# Side-chain choices in a minibinder for a Coemansia cysteine protease

Target, a cysteine protease from Coemansia (possibly a single domain of it): MFSRFKLKIGLDCPFTVASIAREGAGMRLRELHGQWTPNTDCAGGPVDQCYSRNPRFLVRTDQETTVFARLQTPHTDNLPLINVSVFAFDDAVLGEMCASSGSYTNSPQGVATRSTAIGKSGPAEYLVVASTWDHDVDASFVLYFYSEHSVDITPLF

Starting minibinder, 65 residues: SPSEEEQIESLFELIISLMKALIKNGVEFNISADDIKKMSKEEMKPLWRYLMEPFDEVQELKAAQ

A model of the two together, with the target as the first chain:
Amino acid sequence: MFSRFKLKIGLDCPFTVASIAREGAGMRLRELHGQWTPNTDCAGGPVDQCYSRNPRFLVRTDQETTVFARLQTPHTDNLPLINVSVFAFDDAVLGEMCASSGSYTNSPQGVATRSTAIGKSGPAEYLVVASTWDHDVDASFVLYFYSEHSVDITPLF
Amino acid sequence: SPSEEEQIESLFELIISLMKALIKNGVEFNISADDIKKMSKEEMKPLWRYLMEPFDEVQELKAAQ
């Protein structure tokens, strides 16, 4: 049974633009743009396509840092079902899922991970995947990547 | 478009990534990576969805700390 009715601790408030700005207060912000494009390696989605056919960002840490990611699809009339997830990434191999926005949703505010610590064992690489549920999606997105300490981010598309 | 083999490989890696995260958080599994490799795409899709639910719960518990 599902998480909305487990909000007894008061941490899941409704979003506004002001709420999003406060969510990232005191953190460094990287704003990254991309798109899903039909008939390309970034056409989207795990449904009837493959997860690796989504835009990916390589994140390099040199120290432990708290991070979270928000993915939005501004200027999109028909919002796609989206997810943003963070994985450990070791020698081009996808490792454990460190954070995820969870269920694919089409909220106007987009989706976000909860805060999580990465880089605990020294310098490391992580993969951030901006994915859609459906395939052959034609939409632009913005990834807001928040971190306590500086990280290096490289789009892989 | 991706081949059937590419789709299966991608879904397998995603499932393994989820299972690794759940194992770190105390979940035990009675199936191995080799058992999952033998699954069809149609068997892997529901498994992926099934694993995402407890992962969401683990993330909620961590956020409450």

The site on the target included a loop and short helix running from Pro46 to Arg53, a strand surface around Phe87 and Gly95 to Ser100, and the loop residues Arg114 and Trp133. The binder faced it with its first and third helices. From the first, Glu6 and Lys24 formed salt bridges with the target's Arg53 and Glu96, while Leu14 lay against its Tyr51 and Phe87. The binder's Leu18, Met52 and Phe55 gathered around the target's Met97.

Every structure and every change in binding described here was computed, and none was checked by measurement. Each candidate was made from the working design, the best one so far, and compared with it.

## 1. Trp48 to Tyr

Changing Trp48 to Tyr, in the binder's third helix, was predicted to boost binding. The tryptophan had rested against the target's Tyr104 and Trp133, whereas the tyrosine met Pro46. Aromatic rings often stack well on proline, and the smaller ring may have let the binder settle more comfortably. This candidate became the working design.

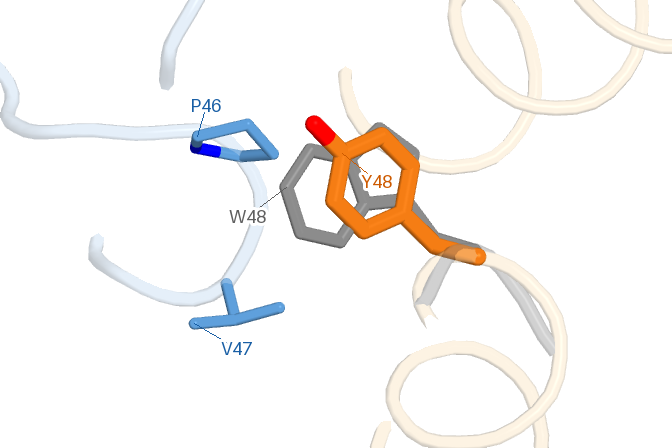
Trp48 to Tyr near the target's Pro46 and Val47, with the old binder overlaid on the new pose, the old side chain gray, the new one orange and target residues blue. Throughout, dashed lines are the polar contacts of just the one model drawn; only those that persist from model to model count as bonds in the text.

## 2. Ile16 to Arg

With Ile16 changed to Arg in the first helix, predicted affinity rose. The isoleucine had made no lasting contact, and the arginine only grazed the target's Val93 and Leu94. A polar side chain may suit this interface edge, but so faint a contact hardly explains the gain. Arg16 was carried forward.

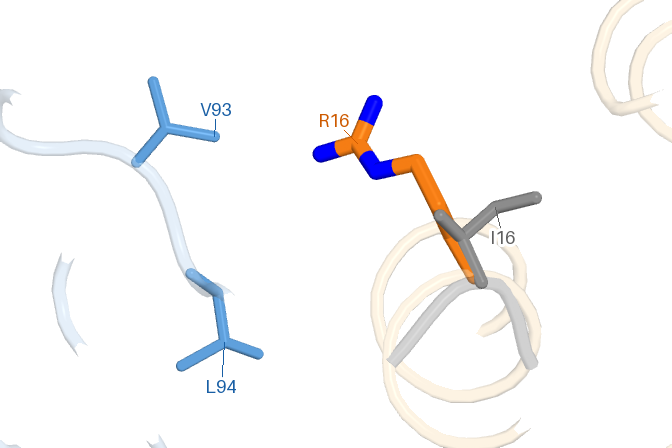
Ile16 to Arg beside the target's Val93 and Leu94.

## 3. Glu6 to Lys and Phe55 to Trp

Together, Glu6 to Lys and Phe55 to Trp made a far poorer predicted binder. Glu6 had formed a salt bridge with the target's Arg53, and lysine put a positive charge there instead. In the third helix, Trp55 still touched the target's Met97 but lost Ala99, and the binder's Met52 lost its contact with Met97. Charge repulsion and disturbed packing were both plausible causes.

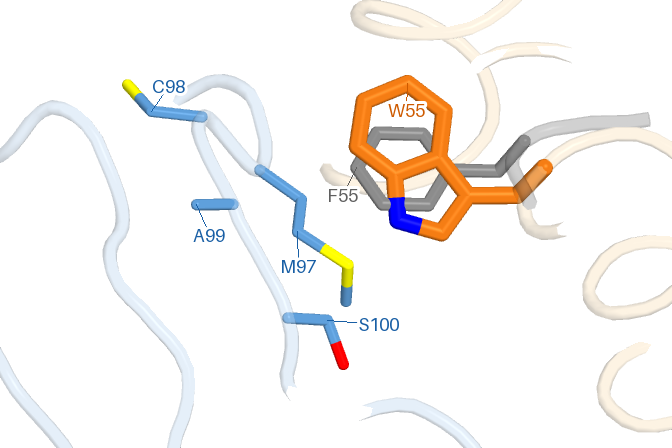
Phe55 to Trp with the target's Met97 to Ser100.

## 4. Phe55 to Ser

Phe55 to Ser, on its own, was predicted to diminish binding sharply. The candidate could not be placed reliably on the target, so its contacts were unknown. A small polar serine presumably could not replace the ring that had covered the target's Met97 and Ala99.

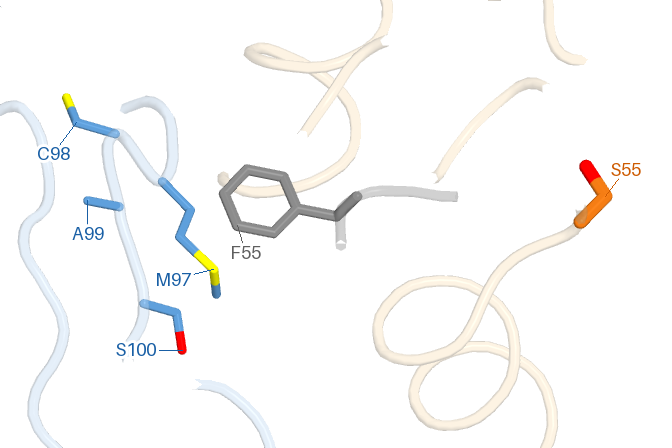
Phe55 to Ser, overlaid on the earlier pose, near the target's Met97 to Ser100.

## 5. Leu18 to Tyr and Ala21 to Ser

The candidate combining Leu18 to Tyr with Ala21 to Ser was greatly inferior by the score. Its binding arrangement was uncertain. In the working design's first helix, Leu18 had leaned on the target's Met97, and Ala21 had brushed Glu96 and Met97. Added bulk or polarity may have been unwelcome there, though the two substitutions could not be judged separately.

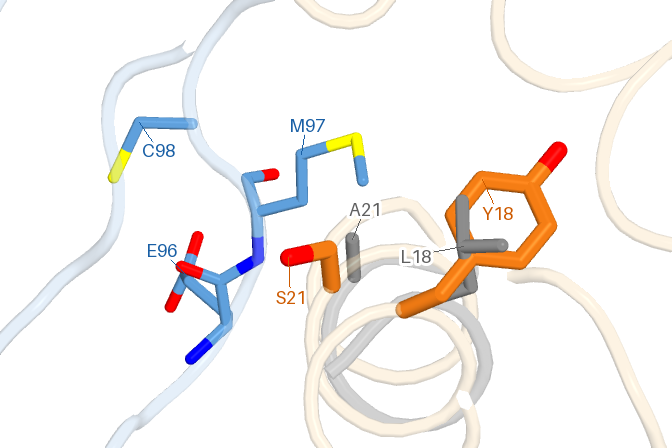
Leu18 to Tyr and Ala21 to Ser, overlaid on the earlier pose, near the target's Glu96, Met97 and Cys98.

## 6. Gln7 to Arg and Arg49 to Phe

Gln7 to Arg with Arg49 to Phe gave a better predicted binder. In the first helix, Arg7 kept the glutamine's contact with the target's Gln49. In the third, Arg49 had scarcely reached the target's Val47, but Phe49 sat against both Val47 and Trp133, nonpolar partners well matched to its ring.

Salt bridges also appeared from the binder's Lys41 and Lys45 to the target's Asp48, and from the binder's Asp56 to the target's Arg114. Neither substitution could be credited alone, and both entered the working design.

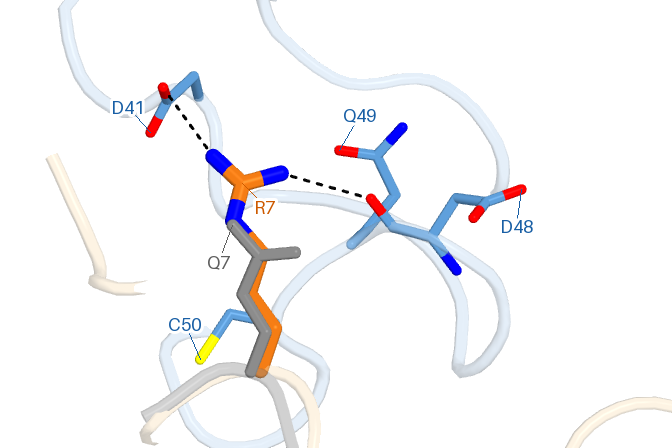
Gln7 to Arg near the target's Asp41, Asp48, Gln49 and Cys50.

## 7. Ser17 to Ala and Lys45 to Met

Pairing Ser17 to Ala with Lys45 to Met left predicted affinity about level. Ala17 lost the serine's hydrogen bond to the target's Gly95 backbone, but kept its contacts with Phe87 and Glu96 and its main-chain hydrogen bond to Met97. Met45 stayed against the target's Val47 and Asp48 without the salt bridge. Both lost interactions seemed dispensable, unless other shifts offset them, and the working design stood.

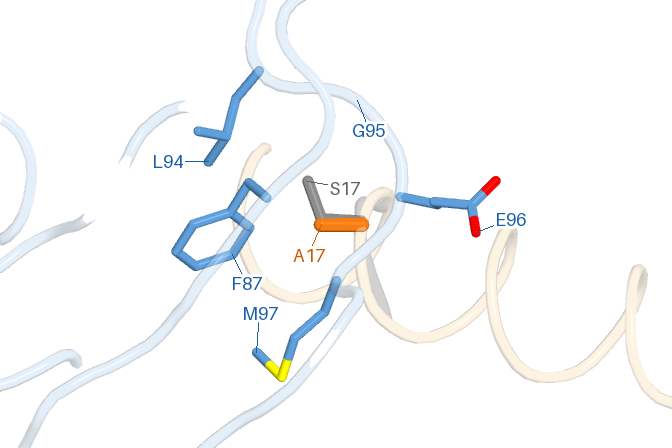
Ser17 to Ala with the target's Phe87 and Leu94 to Met97.

## 8. Phe55 to Asn

Substituting Asn for Phe55 was expected to hurt binding. Asparagine reached the target's Met97 but not Ala99. As with serine, the likely problem was a smaller, polar group on a surface that suited a hydrophobic ring.

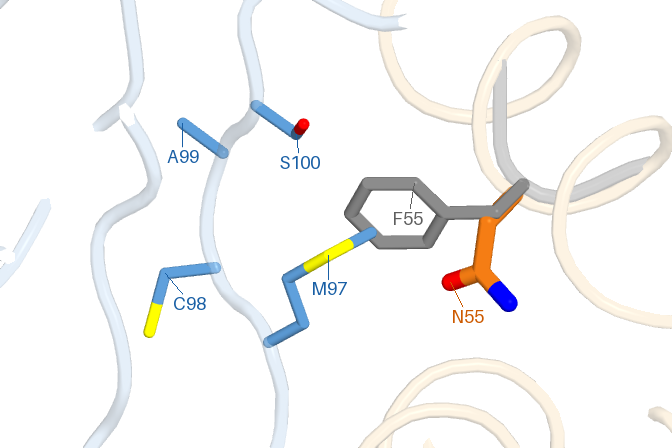
Phe55 to Asn with the target's Met97 to Ser100.

## 9. Arg7 to Phe and Asp56 to Ala

When Arg7 went to Phe and Asp56 to Ala, predicted affinity fell. Phe7 spread beyond the target's Gln49 to Val47 and Asp48, but Ala56 gave up the salt bridge to Arg114. The bridge from the binder's Lys41 to the target's Asp48 also disappeared. The wider ring contact apparently did not make up for the lost charge pairing, although either substitution could have been responsible.

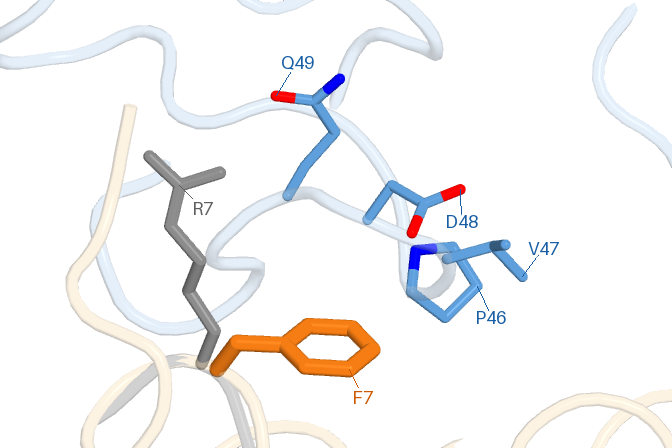
Arg7 to Phe near the target's Pro46 to Gln49, with the old binder overlaid on the new pose.

## 10. Lys20 to Leu

Lys20 to Leu, in the first helix, was about equal by the score and was not kept. Both side chains lay along the target's Gly95 and Glu96. The lysine had formed no salt bridge, so its hydrocarbon stem probably supplied a contact that leucine could match.

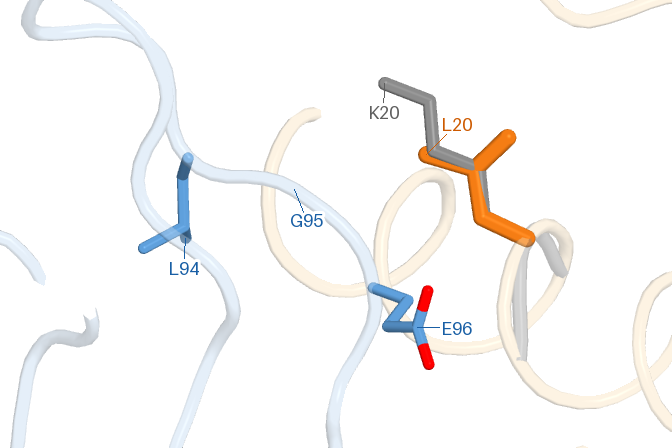
Lys20 to Leu beside the target's Leu94, Gly95 and Glu96.

## 11. Ser17 to Ala and Leu18 to Ile

Ser17 to Ala together with Leu18 to Ile was expected neither to help nor to hurt. Ala17 again lost the bond to the target's Gly95 while holding the main-chain bond to Met97, and Ile18 took over leucine's contact with Met97. New contacts between the binder's N-terminus and the target's Asp41 brought no evident net benefit, and the pair was set aside.

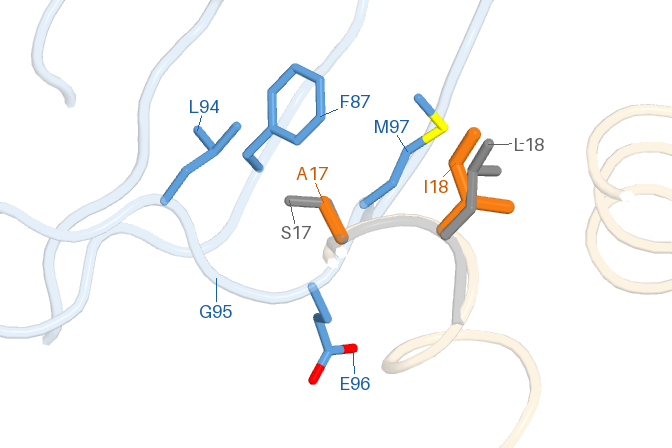
Ser17 to Ala and Leu18 to Ile near the target's Phe87 and Leu94 to Met97, with the old binder overlaid on the new pose.

## 12. Leu18 to Ile

Alone, Leu18 to Ile made little difference to predicted binding. Isoleucine touched the target's Met97 as leucine had, suggesting that the branching of the side chain mattered little. The working design retained leucine.

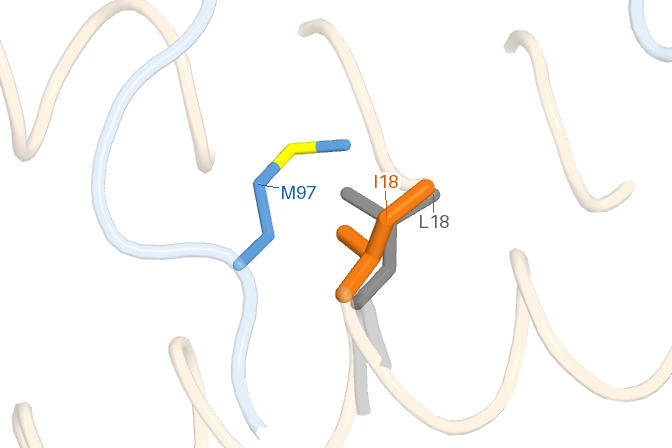
Leu18 to Ile beside the target's Met97.

## 13. Phe49 to Met and Ala63 to Phe

Phe49 to Met, combined with Ala63 to Phe, was predicted to diminish binding. Met49 kept the target's Val47 but lost Trp133. Near the binder's C-terminus, Phe63 added the target's Ser115 to the existing Arg114 contact. Losing the aromatic pairing with Trp133 was a plausible cost, but a penalty for the bulk at 63 could not be excluded.

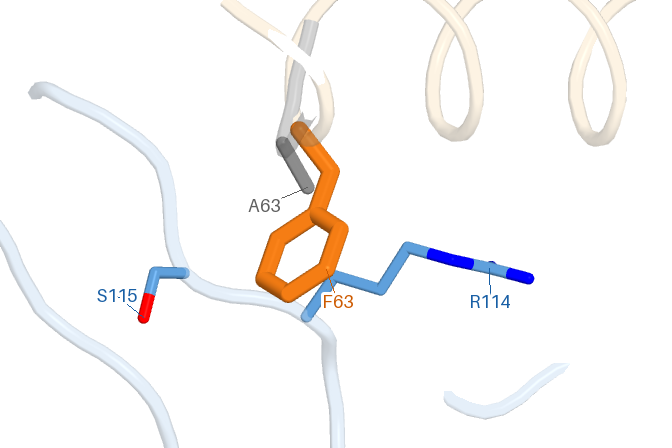
Ala63 to Phe beside the target's Arg114 and Ser115.

## 14. Ala21 to Pro and Ala63 to Arg

The candidate carrying Ala21 to Pro and Ala63 to Arg was inferior by the score. Pro21 touched the target's Glu96 instead of Met97, and proline tends to distort a helix. Arg63 brought a positive charge close to the target's Arg114, which also lost contact with the binder's Glu60. Either substitution might account for the decline.

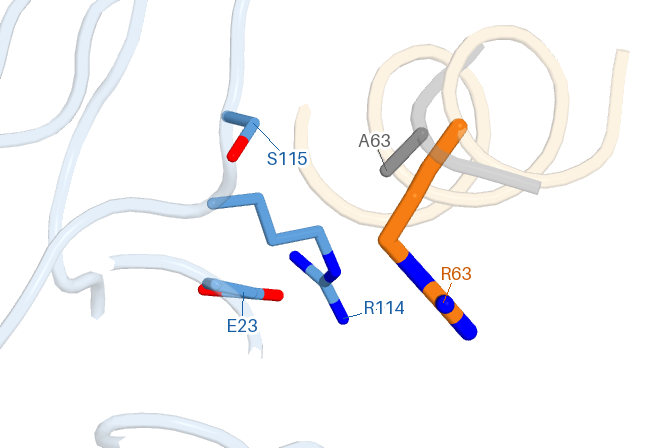
Ala63 to Arg near the target's Glu23, Arg114 and Ser115.

## 15. Lys45 to Arg

After Lys45 was changed to Arg, predicted affinity held steady. Arginine preserved both the contact with the target's Val47 and the salt bridge to Asp48. Given the earlier methionine result, this position seemed to accept various long side chains. Lys45 remained.

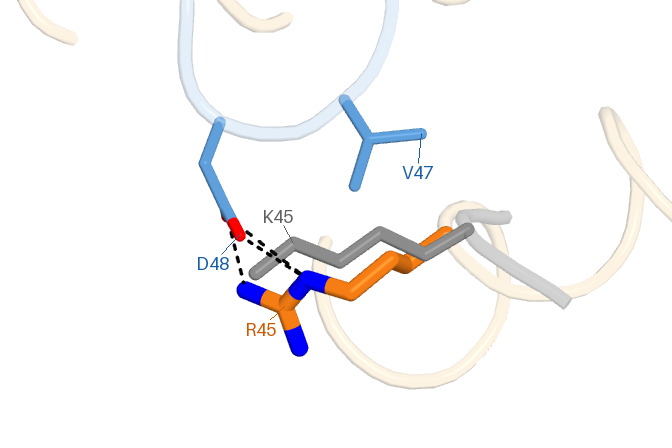
Lys45 to Arg with the target's Val47 and Asp48.

## 16. Leu18 to Val

Leu18 to Val gave a comparable predicted binder and was not adopted. The shorter side chain still reached the target's Met97. The bridge from the binder's Asp56 to the target's Arg114 vanished without an evident penalty, a reason not to blame its loss alone for the result of candidate 9.

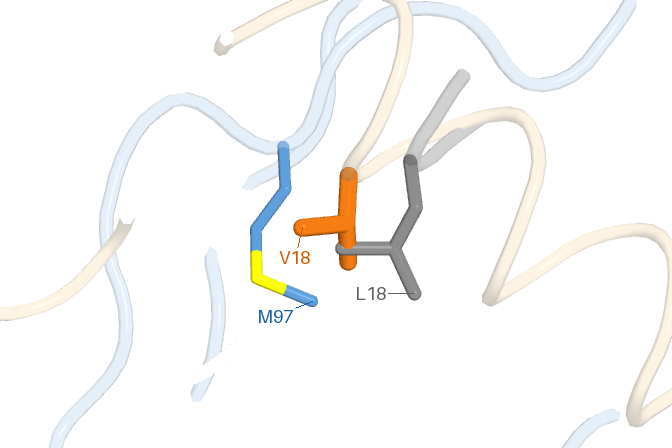
Leu18 to Val beside the target's Met97.

## 17. Ala21 to Val and Tyr48 to Ile

Ala21 to Val with Tyr48 to Ile was expected to hurt binding severely. No dependable model of the complex emerged. Valine may have crowded the spot where alanine met the target's Met97, or isoleucine may have been a poor replacement for the ring against Pro46.

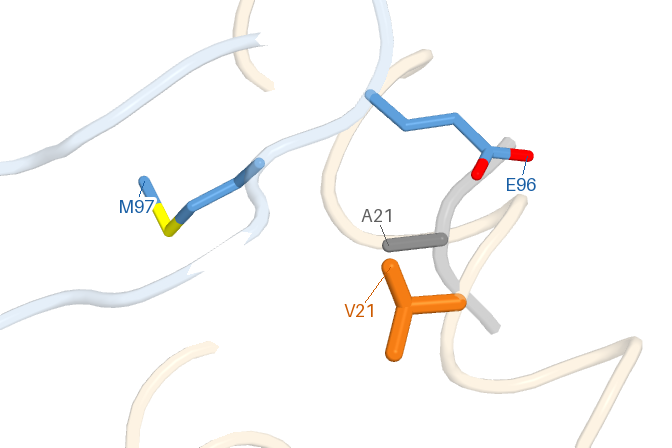
Ala21 to Val near the target's Glu96 and Met97.

## What this target wants from a binder

The best design overall was candidate 6, carrying Trp48 to Tyr, Ile16 to Arg, Gln7 to Arg and Arg49 to Phe. It was a far better predicted binder than the starting design, and its interface was modelled with confidence.

Final sequence: SPSEEERIESLFELIRSLMKALIKNGVEFNISADDIKKMSKEEMKPLYFYLMEPFDEVQELKAAQ

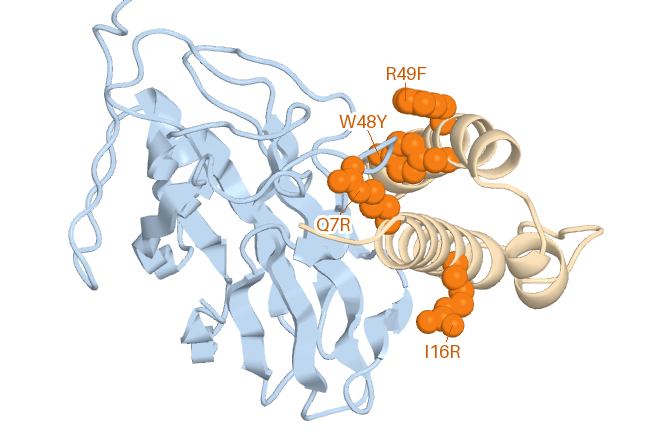
The final complex, with the target pale blue, the binder pale orange and side chains that differ from the start as orange spheres.

The predictions favored nonpolar cover for the target's Met97, provided by the binder's Leu18, Ala21, Met52 and Phe55. Phenylalanine at 55, which also reached the target's Ala99, had the clearest support, while Leu, Ile and Val all served at 18. They also favored Tyr48 against the target's Pro46, Arg16 at the edge and, in combination with Arg7, Phe49 against the target's Val47 and Trp133. The binder's Ser10 and Leu14 contacted the target around Tyr51 but were never varied.

The favored design placed acidic side chains at 6, 56 and 60, facing the target's Arg53 and Arg114, and lysines at 24, 41 and 45, facing its Glu96 and Asp48. Not every polar contact appeared essential, since Ala at 17, Leu at 20 and Met or Arg at 45 were tolerated.

The predictions argued most directly against small polar residues at 55. On the weaker evidence of paired substitutions, they also discouraged positive charges at 6 or 63, anything larger than alanine at 21, bulky rings at 18 or 63, tryptophan at 55, and removal of the aromatic rings at 48 and 49.